An arginine on a surface loop, with a long flank to lean against and a charged tip that donates hydrogen bonds, is the most distinctive residue of this site. It belongs to restriction endonuclease subunit S from Methanosphaera, possibly represented here by a single domain, and the binder is a 65-residue helical miniprotein. Every structure and every verdict on binding below comes from computation, not experiment.

The target sequence: MTYKKLSEVADIYTGIRTPRYMSDESQNTEKIISNKIADNKLHYETIKVDDNIDKKYYSKKDDIIIHLLNTTQIHMLTEENILIPFNYAIIRPKNVNAQYIYHILKSNQFNHVKKRINEGTQLKVLKVSHLKDIKIKIISPESQEKYGHLLNLVDKHIQTKEKQLKTEYEYKNELIYELLGEKYVRL

The starting binder: MKVSPELRAMIERAFQAFDDGDPKAYDLLKAAFVALNKDDSDDDDFISAAIIIQHNIQVLELRRQ

Predicted structure:
């Protein structure tokens, strides 16, 4: 096992500078991850583009993206050929298990390092140059696959528990309605 | 790549106007964003400024609702 910079095990890019390529006059359309203020889920939109866009800005299977302003927003992509906007860094694994890297990036230790990088700055944007220099533990390829799969199963279990909790809150709200009827709060 | 002194002043003016609630903030942010996007720089400070400007524009657009 060893420690390597993230840039040693992944290609890391800032996403596309969308305003430089957009043209309302163009007939060429592209699907892009939305950069609008929204929830912490991925949203998509279609844009009209004028220039031949470098292929690096299009998603590839197993790409990981991290929002540079809201850095807890980390996604592993499965869909290809989607443009990734400059609000995200693209982390494209090289000869390492993508699920393994993804779970490290979402870990508490990685979150702590991200917060330390931004300490003492007035701007809270995560810089790609700093992201490149963070060191992570690299284990055997076999162990990466095994642990990545295990952690995926743990995530699925957690999601099931979250859905169950949400259902319990919905049940509680329905029970309040059953006990008190439909108009129990007034302005 | 380094941000020109003129562009830096535009950006700082736009951020100050946004922080102050100045009614000109929207136009200043839009102008700074246009000027910033004339350069295809991958400099971290350049990208950081672009991200914050875009975010602040979107905040103001939501407030106009």
């Amino acid at each position: 096992m060893t420690y390597k910079k993230l840039s040693e095990v992944a290609d890391i890019y800032t996403g596309i500078r969308t305003p430089r390529y957009m043209s309302d006059e163009s007939q060429n359309t592209e699907k892009i991850i939305s950069n609008k203020i929204a929830d912490n889920k991925l949203h998509y939109e279609t844009i009209k583009v004028d220039d031949n866009i470098d292929k690096k800005y299009y998603s590839k299977k197993d790409d990981i993206i991290i929002h540079l302003l809201n850095t807890t927003q980390i996604h592993m992509l499965t869909e290809e050929n989607i443009l990734i906007p400059f609000n995200y860094a693209i982390i494209r694994p090289k000869n390492v298990n993508a699920q393994y890297i993804y779970h490290i990036l979402k870990s508490n230790q990685f979150n702590h390092v991200k917060k330390r990088i931004n300490e003492g700055t007035q701007l809270k944007v995560l810089k790609v140059s700093h992201l490149k220099d963070i060191k992570i533990k690299i284990i055997s390829p076999e162990s990466q696959e095994k642990y990545g799969h295990l952690l995926n199963l743990v995530d699925k279990h957690i999601q099931t528990k979250e859905k169950q909790l949400k259902t319990e809150y919905e049940y509680k709200n329905e029970l309040i309605y059953e006990l008190l009827g439909e108009k129990y709060v007034r302005l | 790549m380094k941000v020109s002194p003129e562009l830096r002043a535009m950006i700082e003016r736009a951020f100050q106007a946004f922080d102050d609630g100045d009614p000109k903030a929207y136009d200043l942010l839009k102008a700074a964003f246009v000027a910033l996007n004339k350069d295809d720089s991958d400099d971290d400070d350049f990208i950081s400024a672009a991200i914050i400007i875009q975010h602040n524009i979107q905040v103001l657009e939501l407030r106009r609702q």

That arginine is the target's R17. The binder's second helix and the following loop lie against it and nearby P19 and R20. The third helix runs from the target's K127 and S129, over a greasy patch around L69, F86 and V125, to N35 and I37. Each step mutates the best design so far and is compared with it.

The first step is F33W/D40P. In the second helix, F33 rests on the target's P19 and F86, while D40 in the loop forms a salt bridge with the target's R20. The pair is predicted to be beneficial and is kept. W33 holds the same partners, P40 only grazes the two arginines, and the binder's D42 picks up a salt bridge to R17. The broader ring may cover its site better, or proline may stiffen the loop.

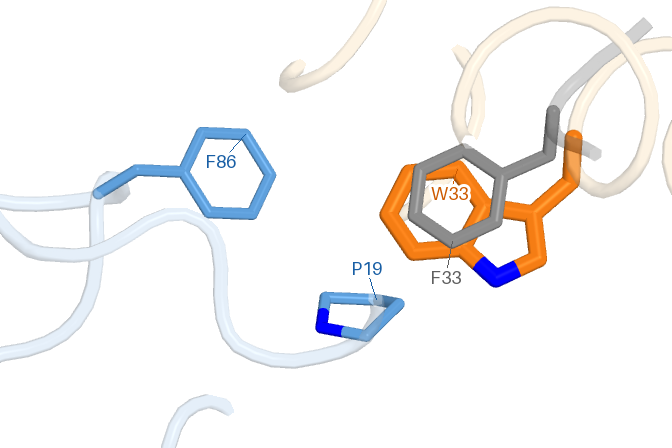
F33W beside the target's P19 and F86, with the old side chain in gray, the new in orange and target residues in blue. Each close-up shows one of several predicted models, with close polar atoms joined by dashes; the text follows the consensus of the predictions, so the two can differ.

Next comes F15N/S41Q/L62I. F15 in the first helix touches the target's L123, the backbone of S41 bonds to the target's R17, and L62 in the third helix meets the target's I37. Binding is predicted to diminish, so the set is dropped. Q41 and I62 preserve their contacts, but N15 has no stable partner, and the binder's L36 and I47 let go of R17. That looser hold may contribute.

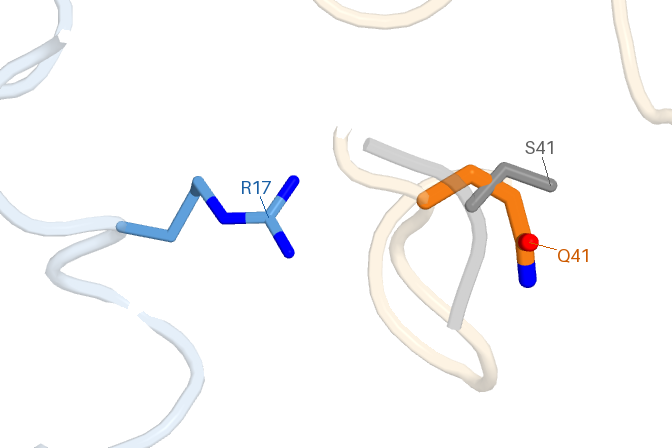
S41Q next to the target's R17.

W33L/D44Y/A50V alters the tryptophan and two third-helix residues: D44, which lies against the target's K127 and hydrogen-bonds to its S129, and A50, which touches its F86. This is predicted to be strongly deleterious and is discarded. L33 loses P19 and F86, and V50 stays on F86. Y44 reaches the target's V125 but gives up S129, and the binder's D45 loses its salt bridge to K127. Both ring coverage and polar anchoring probably suffer.

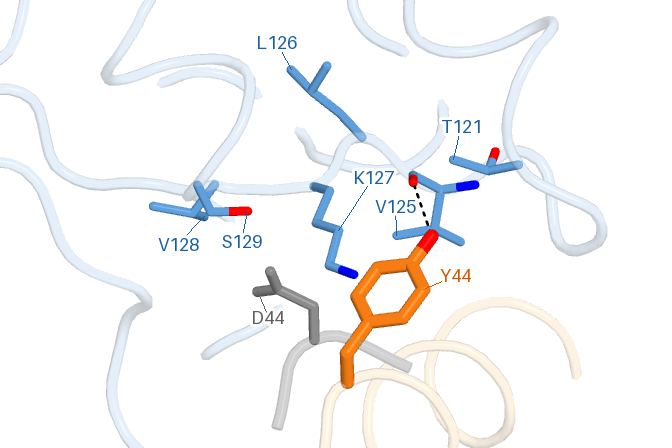
D44Y among the target's V125, K127, V128 and S129.

In N37I/F46Y/I51L, the binder's N37 starts on the target's P19, F46 on its R17, and I51 amid its L68, L69, F86, N87 and V125. The step is predicted to diminish binding sharply and is rejected. Positions 37 and 46 keep their partners, whereas L51 loses L69 and V125. Leucine branches farther from the backbone than isoleucine and may suit this patch less well.

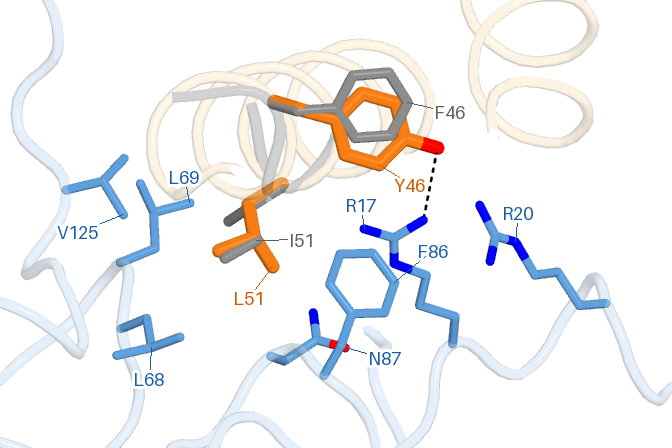
I51L and F46Y with target residues including R17, L69, F86 and V125.

L36M/S48A follows. L36, in the second helix, bonds through its backbone to the target's R17, and S48, in the third, touches its L123 and V125. The result is predicted to be deleterious and is left behind. M36 has no lasting contact and A48 retains only V125, small losses that might add up.

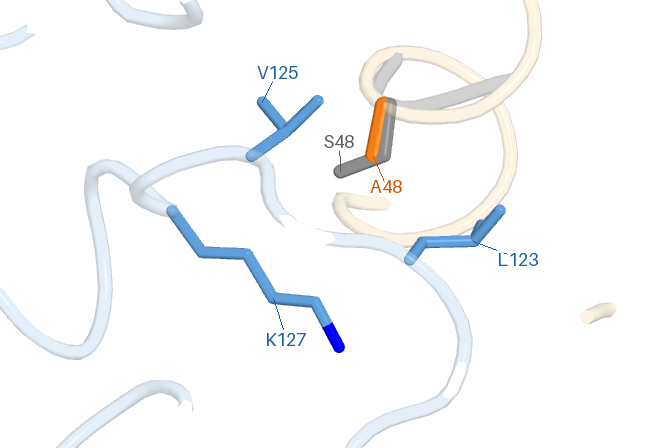
S48A near the target's L123, V125 and K127.

D44Q/H55K changes the aspartate at the target's K127 and S129, along with a third-helix histidine that lies on the target's I37 and L69. A large drop in binding is predicted, and neither mutation stays. Q44 finds hydrogen bonds to the target's T14 and V128 backbone but loses S129, while K55 keeps only L69. Removing a negative charge beside a lysine and putting a positive one against greasy residues are both plausible costs.

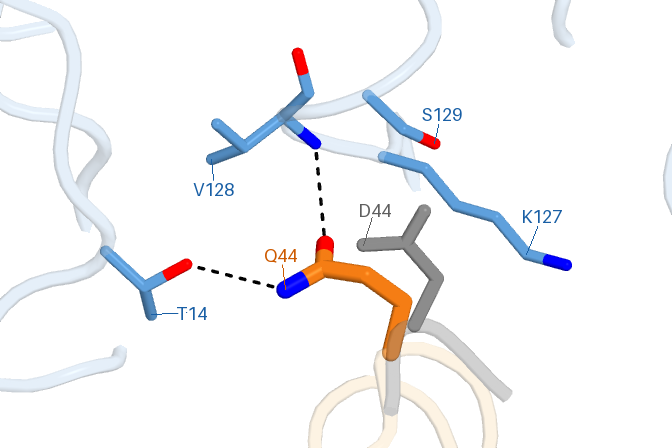
D44Q with the target's T14, K127, V128 and S129.

Then comes L36Q/Q54L/Q58F. Besides L36 and its backbone bond, this involves two third-helix glutamines. Q54 touches the target's N35 and F86 and hydrogen-bonds to its N87, and Q58 bonds to the backbone of the target's N35 and I37. The trio is predicted to be highly deleterious and is abandoned. No reliable bound arrangement emerges, so new contacts cannot be read, though neither leucine nor phenylalanine can supply the glutamines' side-chain hydrogen bonds.

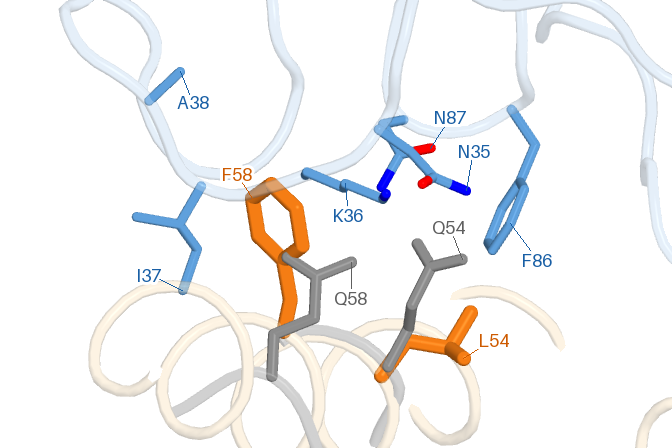
Q58F and Q54L, laid onto the earlier design's pose, near the target's N35, I37, F86 and N87.

D42M/F46A/H55M replaces a loop aspartate now bridging the target's R17 and R20, the phenylalanine on R17, and the histidine on the target's I37 and L69. It is predicted to diminish binding greatly and is set aside. The binder's placement is again uncertain. Losing a charge and two rings together may simply remove too much support.

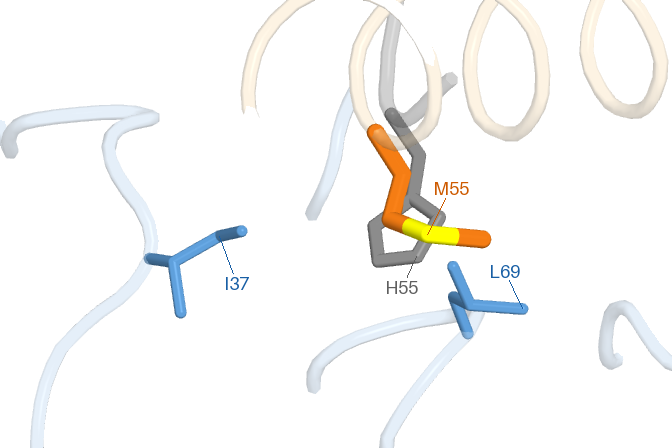
H55M by the target's I37 and L69.

I51L/Q54R/Q58H revisits the isoleucine on the greasy patch and the glutamines bonded to the target's N87 and backbone. This combination is predicted to be deleterious, and the best design so far stands. L51 loses V125, R54 still bonds to N87, and H58 makes no consistent contact. The binder's H55 also leaves both its partners, suggesting that this end of the helix has loosened.

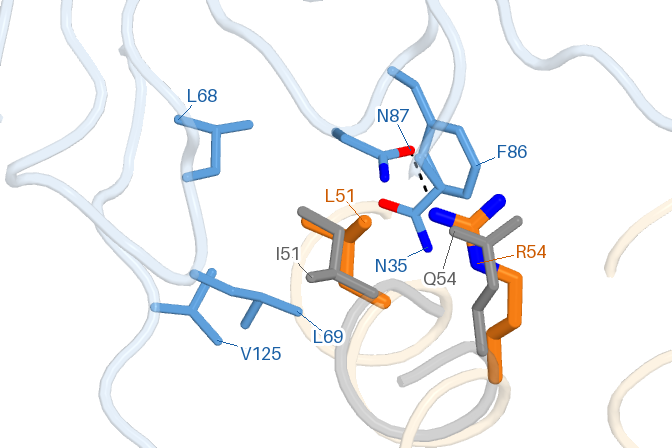
I51L and Q54R among target residues including N35, L69, F86 and N87.

F15N/A50L/I51V combines the phenylalanine on the target's L123 with the neighboring alanine and isoleucine, which both touch its F86. It is predicted to boost binding, and all three mutations carry forward. L50 spans the target's R17 and F86, V51 keeps just L69 and F86, and N15 again lacks a partner. The backbones of the binder's N37 and K38 gain bonds to R20, although D42 loses its bridge to R17. Shifting bulk from position 51 to 50 may seat the helix better. F15N has now appeared on both sides of the ledger, so its own effect is unclear.

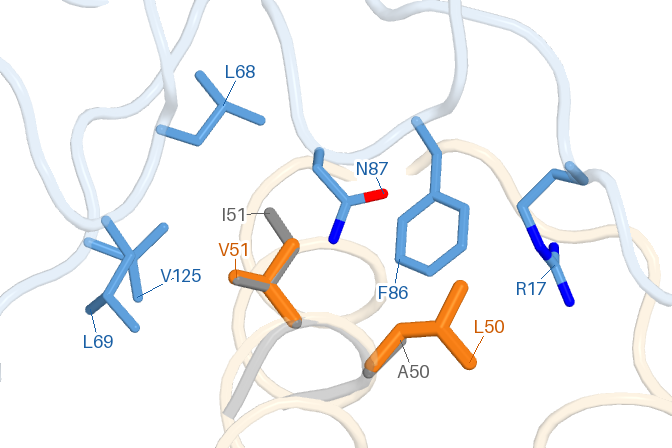
I51V and A50L with target residues including R17, L69 and F86.

In P40R/Q58L, the loop proline currently rests on the target's R20 and the glutamine bonds to the target's backbone. The pair is predicted to be severely deleterious and is not kept. R40 puts a positive charge beside R20, the backbone bonds from N37 and K38 vanish, and L58 merely brushes the target's N35 and I37. Repulsion and lost hydrogen bonds probably both matter.

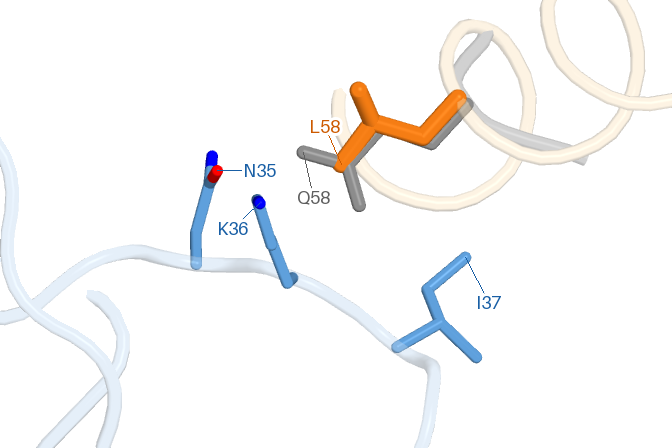
Q58L beside the target's N35, K36 and I37.

L36M/Q54D changes the leucine whose backbone bonds to the target's R17 and the glutamine at its F86 and N87. These mutations are predicted to be beneficial and join the best design so far. Both positions keep their contacts, and the backbone of the binder's D39 adds a bond to R20. The contacts explain little, though a short hydrogen-bond acceptor may suit N87. Methionine's earlier setback came with a different partner mutation and background, so neither change can claim the credit.

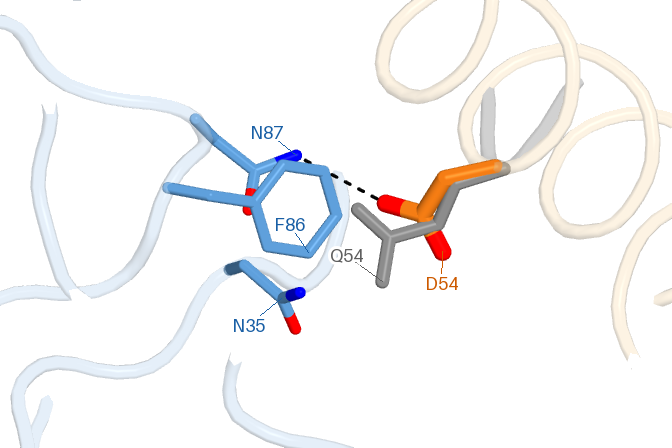
Q54D with the target's N35, F86 and N87.

D39G/F46V takes on a loop residue whose backbone bonds to both target arginines, plus the ring on R17. Binding is predicted to diminish, and the step is discarded. G39 keeps only R20, V46 hardly reaches R17, and N37 and K38 lose their bonds to R20. The binder's D42 gains salt bridges to both arginines, apparently too little to offset a floppier loop and a missing ring.

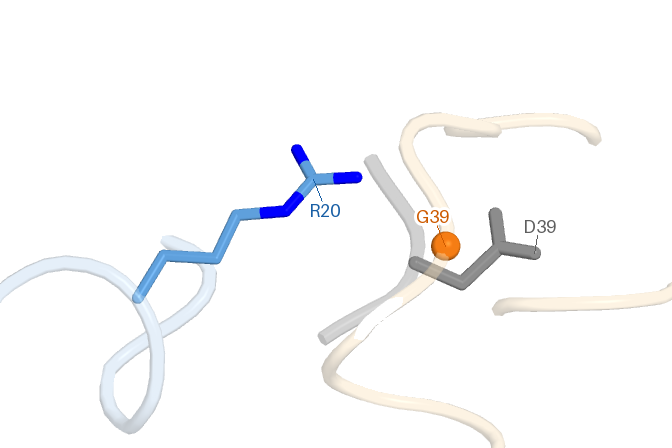
D39G near the target's R20.

W33Y/F46S swaps the ring on the target's P19 and F86 and the ring on its R17. This is predicted to be deleterious and is dropped. Y33 reaches only P19, S46 has no firm contact, and backbone bonds to both arginines disappear even as D42 bridges them. The smaller side chains likely leave this surface less well covered.

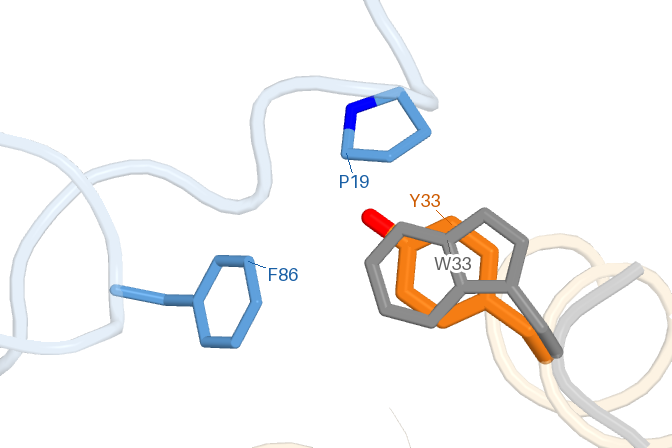
W33Y against the target's P19 and F86.

N37Y/D39S/L50V alters the asparagine at the target's P19 and R20, the aspartate whose backbone holds both arginines, and the leucine across the target's R17 and F86. The set is predicted to diminish binding and is rejected. Y37 and S39 preserve their contacts, but V50 loses R17 and the binder's D54 loses its bond to N87. Valine is probably too short to span the gap.

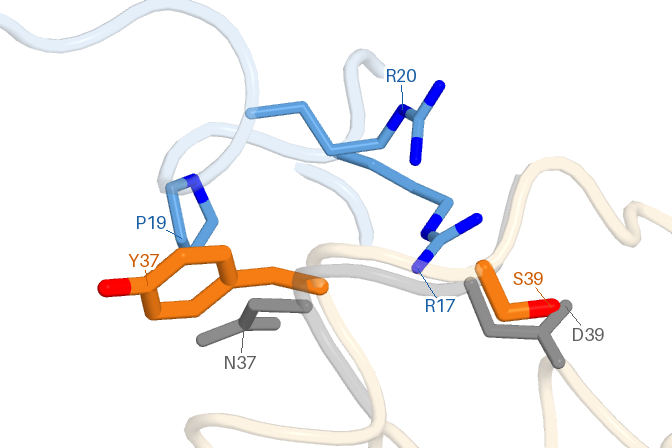
N37Y and D39S with the target's R17, P19 and R20.

The overall best design carries F15N/F33W/L36M/D40P/A50L/I51V/Q54D. It is predicted to bind far better than the start, with a confidently modelled interface.

Its sequence: MKVSPELRAMIERANQAFDDGDPKAYDLLKAAWVAMNKDPSDDDDFISALVIIDHNIQVLELRRQ

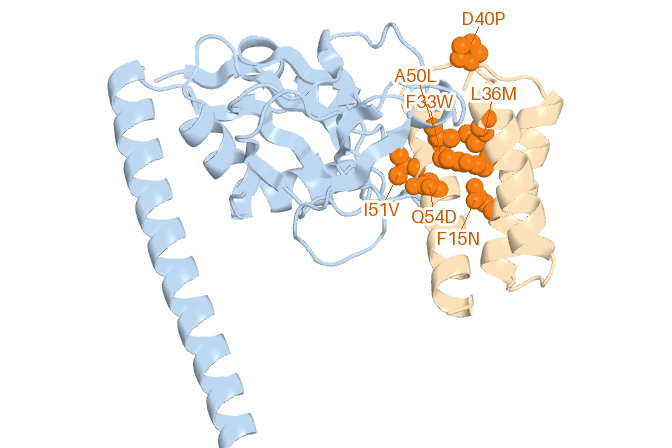
The final complex, with the target in pale blue, the binder in pale orange and side chains that differ from the start as orange spheres.

Because mutations always came in groups, the lessons for single positions are inferences. The predictions favor a binder that covers the target's P19, R17 and F86 with large hydrophobic side chains: tryptophan at 33, phenylalanine at 46 and leucine at 50. Beside them, position 51 appears to suit a compact, beta-branched residue such as valine, with I52 and H55 covering more of the greasy patch. The binder's stretch from 36 to 41 should offer its backbone to the target's R17 and R20.

Polar anchors complete the predicted fit: the binder's D44 and D45 at the target's K127 and S129, a short acceptor such as D54 at its N87, and Q58 on the backbone of its N35 and I37. The predictions argue against positive charge beside the target's R20, smaller side chains at binder positions 33, 46 and 50, leucine at 51, and replacing D44, H55 or Q58.